# Mutating a minibinder against a phage head closure protein

The target is a phage head closure protein from Lactobacillales.

Target sequence: DFRNKAEFGTYESMPNKFTGVSVPKFVSKFTLHYKPHTRTLNQQYLAISAGESESGIIVIRHNPKVVEGLAVRLNGTVYNVDKISP

Starting binder: MNDVFLVGPRKGGAYARSPRGRRPLPPTKLNIALLVAALRSTRAQLRRRPGSRELKARAREIREDIRISLQFLRNNSPPAERADAFELVRAN

Structure prediction before any mutation:
């Protein structure tokens, strides 16, 4: 069930070549497969209380390259990554 | 063995966690206004030269940079701090 692709990477500031304006672009470093995790009602309630109602949960096979502080692109949208299990 | 990750905006209303490594500073309203002005200028030039591949590519790049900047703000800035930038883009 690990069918969905997740691109992990970092933000890098890059100037727009026509304006010189710095833009925080996502730079993909590696790709892994993940499965989404559906919260229970109690878990969703706790997430709302912690201010994380707009966050999702993904599950990957253990990979030591995935650390906190990375960004991840899922289906074209970039998110911040936080680890919540060992 | 599986790992479980939370993915989403940096915080649902507060930045409670320290990220590893450094991130760029959020785009300012001025930075986004400069990109929007450049896009408008490029589009005006395209009306005079609608077949120009160079101007089309420039417009696409500037539009993409605006999109990227707004996505970064959504992930990394509180709603109150980013609202004017989103409105500026929507209005233009």
């Amino acid at each position: 069930d690990f069918r969905n692709k997740a691109e992990f990477g970092t933000y890098e500031s890059m100037p727009n070549k026509f304006t010189g304006v710095s833009v925080p672009k996502f730079v993909s470093k590696f790709t892994l497969h993940y499965k989404p995790h559906t919260r229970t009602l109690n878990q969703q309630y706790l997430a709302i209380s912690a201010g994380e109602s707009e966050s999702g949960i993904i599950v990957i096979r253990h990979n030591p390259k995935v650390v906190e502080g990375l960004a991840v692109r899922l289906n074209g949208t970039v998110y911040n990554v936080d680890k919540i299990s060992p | 063995m599986n790992d479980v990750f939370l993915v989403g905006p940096r915080k649902g209303g507060a930045y409670a966690r320290s990220p590893r490594g450094r991130r760029p500073l959020p785009p300012t309203k001025l930075n986004i206004a400069l990109l929007v002005a450049a896009l408008r200028s490029t589009r005006a030039q395209l009306r005079r030269r609608p077949g120009s591949r160079e101007l089309k590519a420039r417009a696409r790049e500037i539009r993409e940079d605006i999109r990227i900047s707004l996505q970064f703000l959504r992930n990394n800035s509180p709603p109150a701090e980013r609202a004017d930038a989103f409105e500026l883009v929507r209005a233009n």

All structures and binding changes here are computed predictions, not lab measurements.

## F5L and E61K

Is the F5L/E61K mutant predicted to bind more tightly than the starting design?

No, binding is weaker. The binder's Phe5, in its first strand, packs against target Ile60, Val66, Val81 and Lys83. Leucine keeps Ile60 and Val66 but trades the others for Phe8, Ile58 and Ile84. In the binder's second helix, Lys61 touches target Phe18 just as Glu61 does. The smaller side chain or the reversed charge could be responsible, and neither mutation is kept.

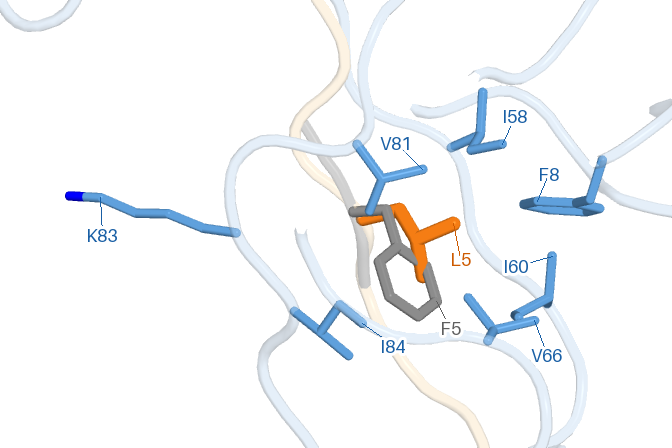
F5L near target Ile58, Ile60, Val66 and Val81, with the old side chain gray, the new one orange and target residues blue. Dashes in these pictures mark polar contacts in a single prediction; only those that persist from model to model count as bonds in the text.

## D3N and L6H

Weaker or stronger in the model: the binder with D3N and L6H?

Weaker. Both positions lie in the binder's first strand. Asp3 hydrogen-bonds to target His62, and neutral asparagine loses that contact. Leu6 rests against target Glu52, Ser55 and Ile84, whereas histidine lies against Ile57 and Lys83. Their separate effects are unknown, and the starting design remains the current lead.

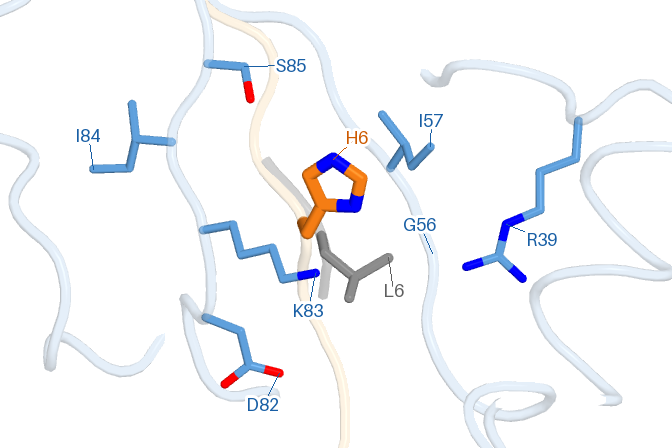
L6H beside target Ile57, Asp82, Lys83 and Ile84.

## R10S and Y15P

Do R10S and Y15P leave the target more firmly bound in the prediction?

Yes, more firmly. In the loop after the binder's first strand, Arg10 only leans on target Asn80, while serine's small hydroxyl group hydrogen-bonds to it. Position 15 has no lasting target contact as either residue, though proline might stiffen the loop. The credit cannot be divided, and both mutations enter the current lead.

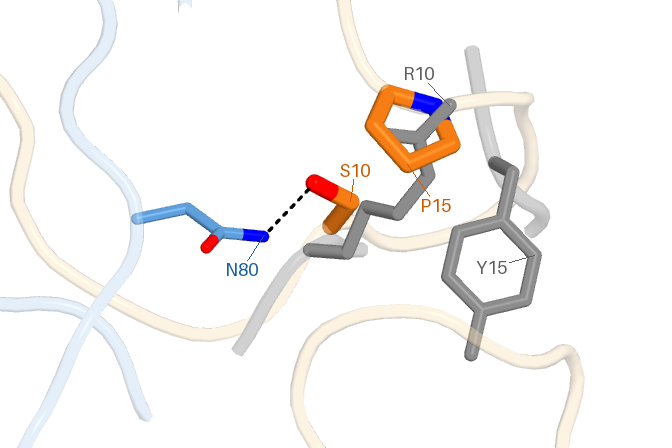
R10S and Y15P, shown with target Asn80.

## N76S

Is the N76S mutant expected to bind more tightly than the current lead?

No, binding is far weaker. Asn76, in the binder's second helix, also hydrogen-bonds to target Asn80. Serine is polar but shorter, and may not span the gap. The model cannot place this mutant reliably, so that explanation is tentative. Asn76 stays.

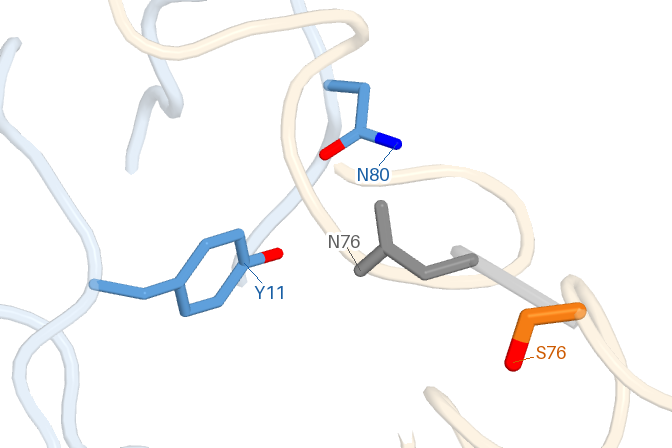
N76S laid onto the earlier design's pose, with target Tyr11 and Asn80.

## N2D and F5K

Is predicted binding weaker or stronger with N2D and F5K?

Much weaker. Lys5 abandons the hydrophobic patch that the binder's Phe5 occupies and forms a salt bridge with target Asp82. Its backbone pairs with Asp82 and Lys83 instead of Ile58. Binder residue 2, previously against target Val59, takes over Asp3's bonds to Ile60 and His62. The strand appears to slip out of register, plausibly because burying a charge is costly. Both mutations are dropped.

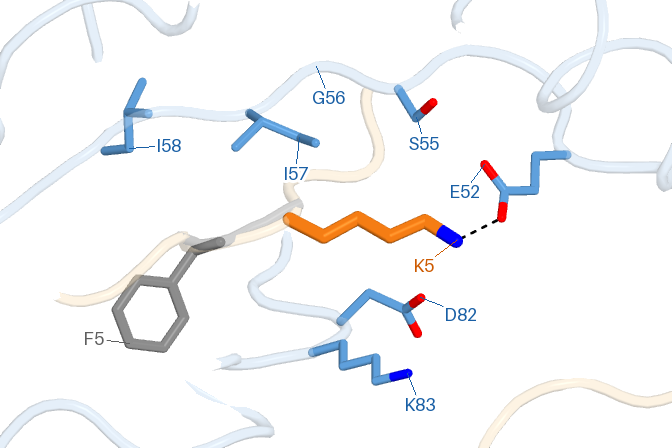
F5K near target Ile58, Asp82 and Lys83.

## L34M and E61K

With L34M and E61K, is the modelled grip firmer than the current lead's?

No, it is looser. In the binder's first helix, Met34 contacts target Val21 as leucine does. In the current lead, Glu61 forms a salt bridge with target Lys17 and touches Phe18, but Lys61 merely grazes Asn16. Replacing an attraction with like charges is a plausible cost, although methionine may contribute. The current lead stands.

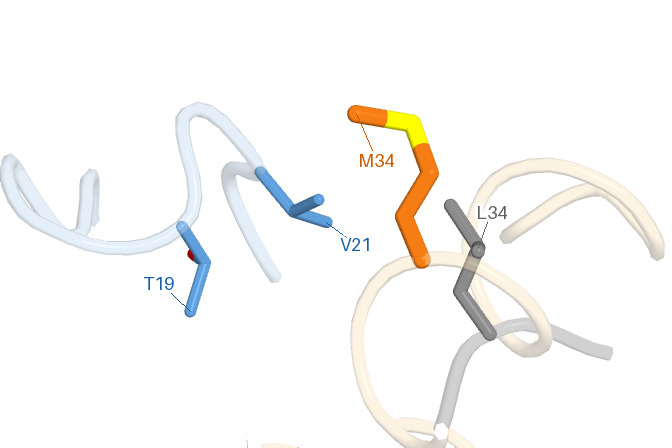
L34M beside target Thr19 and Val21.

## N2D

Does N2D alone tighten predicted binding?

No, binding is essentially unchanged. Near the start of the binder's strand, aspartate sits against target Val59 just like the similarly shaped asparagine. This points to F5K as the main cause of the earlier N2D/F5K loss. The current lead keeps Asn2.

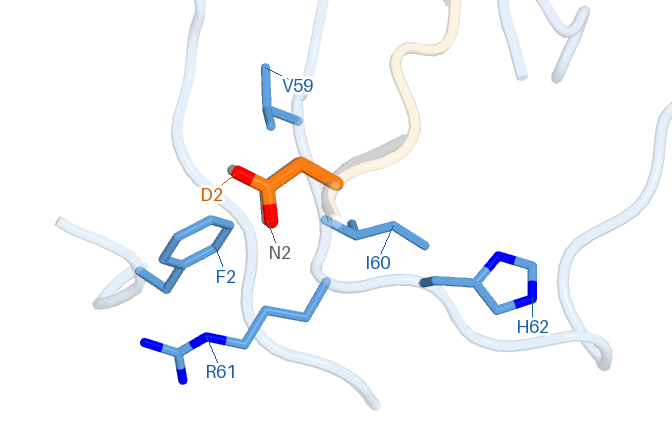
N2D near target Val59, Ile60 and His62.

## G8A

Weaker or stronger by prediction: the binder with G8A?

Far weaker. Gly8 ends the binder's strand, pairing with the backbone of target Asn80. Alanine keeps that bond and adds a methyl group against target Ser55. However, binder Ser10 loses its bond to Asn80, and binder Arg23 loses target Tyr11 and Gly69. The following loop may depend on glycine's small size or backbone freedom, and Gly8 stays.

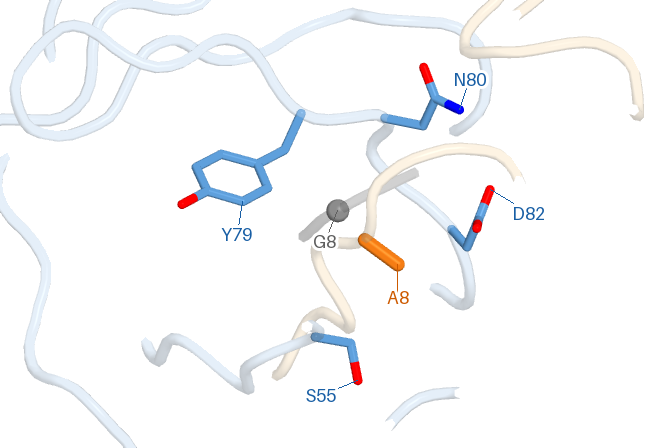
G8A among target Ser55, Tyr79, Asn80 and Asp82.

## P27I and E61D

Would P27I and E61D be expected to hold the target more firmly?

No, less firmly. The binder's loop residue Pro27 rests on target Pro24, a contact isoleucine does not maintain. Nearby, binder Arg23 again loses target Tyr11 and Gly69. Asp61 keeps the negative charge and the contact with target Phe18, but this shorter side chain bonds to Asn16 instead of Lys17. Either mutation could matter, and neither is retained.

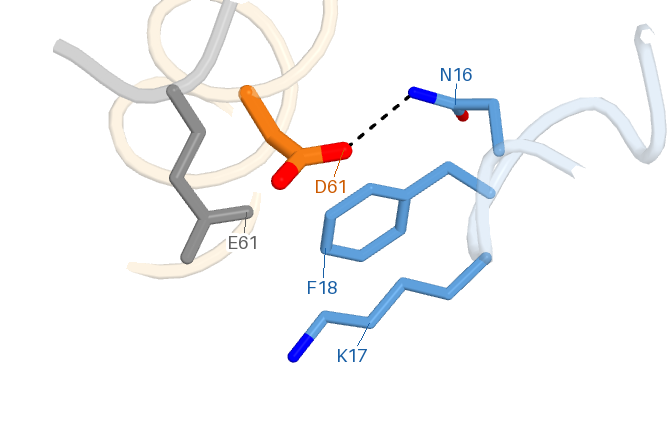
E61D beside target Asn16, Lys17 and Phe18.

## D3W

In the model, does the D3W mutant bind more tightly than the current lead?

No, binding is weaker. The binder's Asp3 pairs with the backbone of target Ile60 and hydrogen-bonds to His62. Tryptophan instead lies against His37, Ile57 and Val59, with its backbone bonded to Ser85. Binder Met1 also loses its backbone bond to target His62. The new hydrophobic contacts apparently do not repay the lost pairing, so Asp3 stays.

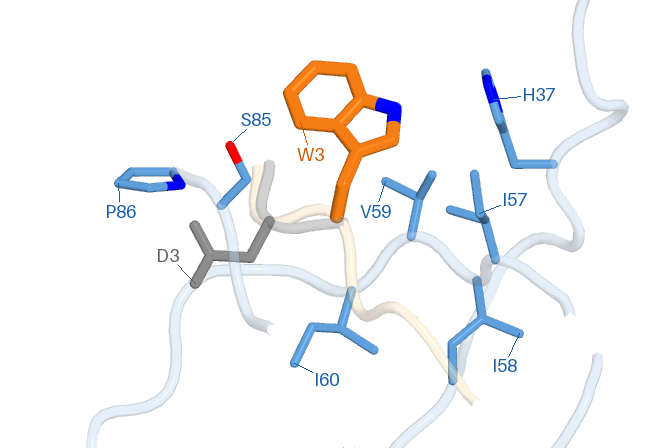
D3W near target His37, Ile57, Val59 and Ser85.

## D3H and F72R

Do D3H and F72R make computed binding weaker or stronger?

Much weaker. The binder shifts on the target, and His3 takes up the same contacts as Trp3. In the binder's second helix, Phe72 packs against target Tyr11 and Pro24, while arginine keeps only Pro24. Losing that aromatic contact may add to the disturbance in the strand, but F72R is not tested alone. The current lead is unchanged.

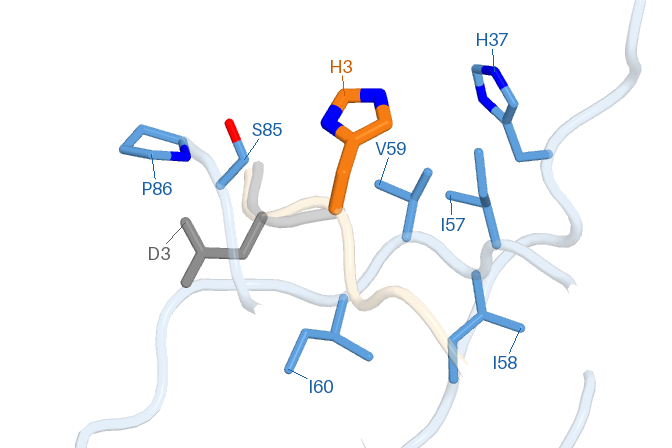
D3H near target His37, Ile57, Val59 and Ser85.

## S18N

Does S18N give a firmer predicted hold on the target?

No, the hold is about as firm. The binder's Ser18 sits in a loop and only brushes target Gly69, and asparagine has no persistent contact. Binder Ile62 loses touch with target Phe18 at no evident cost. Position 18 seems peripheral, and serine stays.

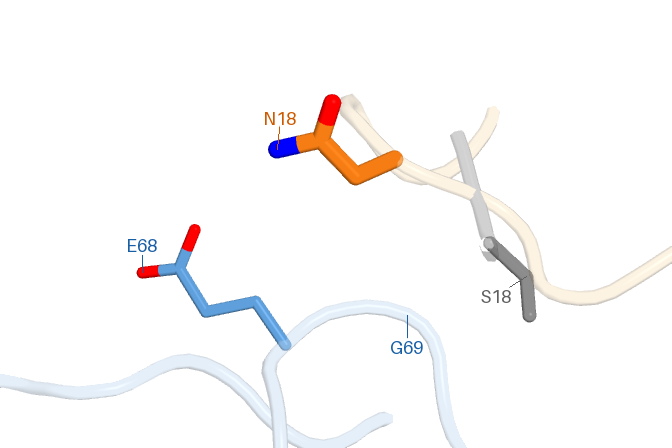
S18N near target Glu68 and Gly69.

## V7L

Is the V7L mutant modelled as a tighter binder than the current lead?

No, it is a weaker one. From the binder's strand, Val7 packs against target Gly56, Ile58, Val72 and Tyr79. Leucine reaches farther, to Leu74 and Val81, and the strand's other contacts rearrange, with binder Val4 losing target Ile84. Compact, beta-branched valine may suit both the strand and the available space better, and it remains in place.

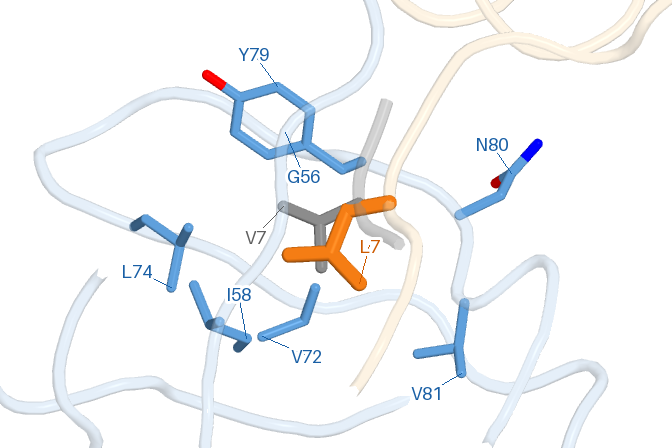
V7L among target Ile58, Val72, Leu74, Tyr79 and Val81.

## L6A

Weaker or stronger, as modelled: the binder with L6A?

Neither. Alanine gives up the contacts of the binder's Leu6 with target Glu52 and Ser55, but still touches Ile84 and pairs with the backbone of Asp82. Leucine's hydrophobic bulk seems to earn little in these partly acidic surroundings. With no gain, the current lead keeps Leu6.

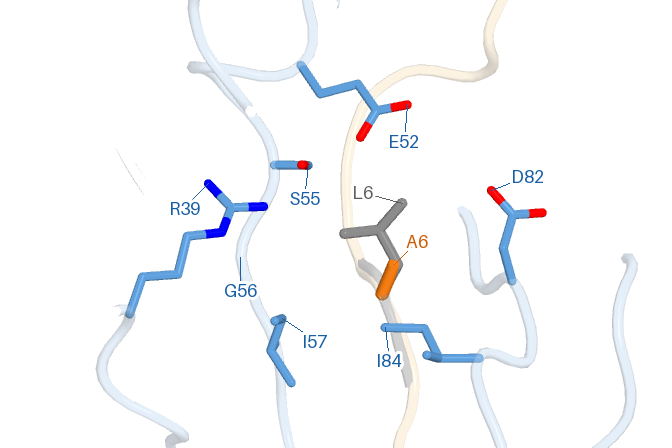
L6A near target Glu52, Ser55, Asp82 and Ile84.

## R23K and P27L

Is the target predicted to be held more firmly with R23K and P27L?

No, far less firmly. The binder's Arg23 lies against target Tyr11 and hydrogen-bonds to the backbone of Gly69, while Pro27 touches target Pro24. Neither replacement in this loop keeps a stable contact, and binder Ser10 loses its bond to target Asn80. Lysine lacks arginine's flat guanidinium group and leucine lacks proline's rigidity, so both may unsettle the loop. Neither is kept.

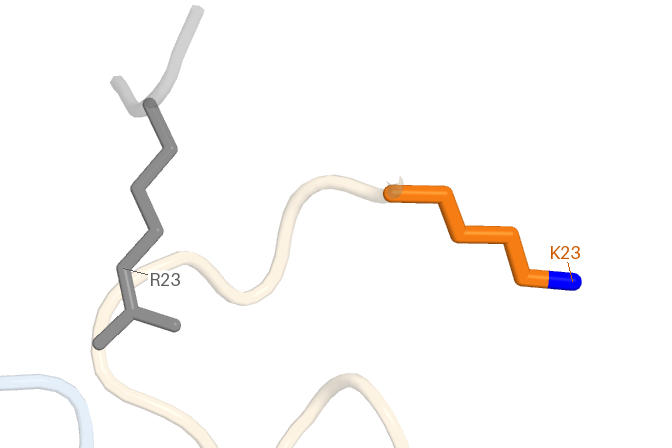
R23K with the old binder laid onto the new pose, where no target residue is close enough to draw.

## L6R

Is the L6R mutant predicted to bind more tightly than the current lead?

Yes, it binds more tightly. The binder's Arg6 preserves the backbone bond to target Asp82 and the packing against Ser55 and Ile84, and adds salt bridges with Glu52 and Asp82. A long, positively charged side chain seems to exploit acidic neighbors that leucine and alanine cannot. L6R joins the current lead.

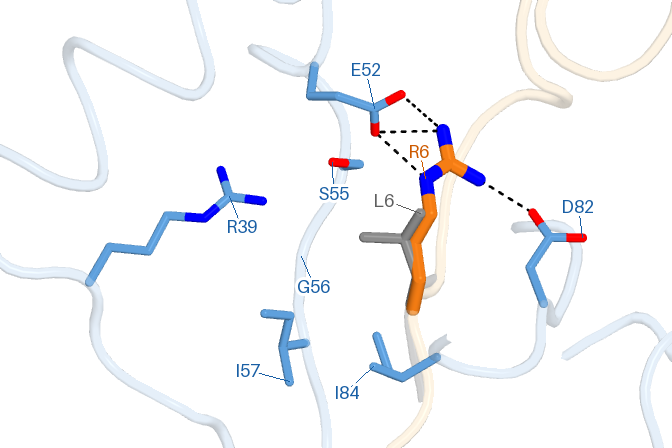
L6R among target Glu52, Ser55, Asp82 and Ile84.

## What this target wants from a binder

The best design carries R10S, Y15P and L6R. Its interface is modelled with confidence, and its predicted binding is far better than the starting design's.

Final binder: MNDVFRVGPSKGGAPARSPRGRRPLPPTKLNIALLVAALRSTRAQLRRRPGSRELKARAREIREDIRISLQFLRNNSPPAERADAFELVRAN

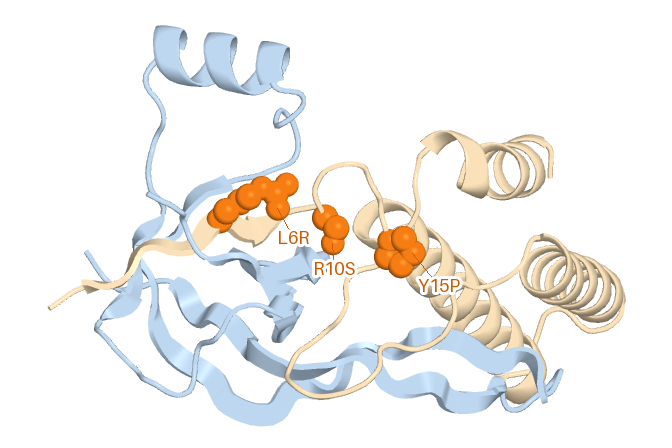
The final complex, with the target pale blue, the binder pale orange and side chains that differ from the start as orange spheres.

The predictions favor a binder strand that pairs with the target's backbone on both sides, along Gly56 to His62 and Asn80 to Asp82. On that strand, they favor Asp3 for target His62, aromatic Phe5 for the patch around Ile60 and Val66, and compact Val7 against Ile58 and Val72. Position 6 does best with arginine, facing target Glu52 and Asp82, and position 8 with glycine.

Beyond the strand, the preferred design offers target Asn80 hydrogen bonds from Ser10 and Asn76. It also keeps binder Arg23, Pro27 and Phe72 against target Tyr11 and Pro24, and Glu61 beside target Lys17. Apart from Asn76, the evidence for these comes from paired mutations and is less certain.

The predictions argue against a charge at binder position 5, a bulky ring at 3, leucine at 7, alanine at 8 and serine at 76. Conservative changes at 2 and 18 make little difference. New contacts alone are a poor guide, since several mutants gain them while disturbing the strand or loop and are predicted to bind more weakly.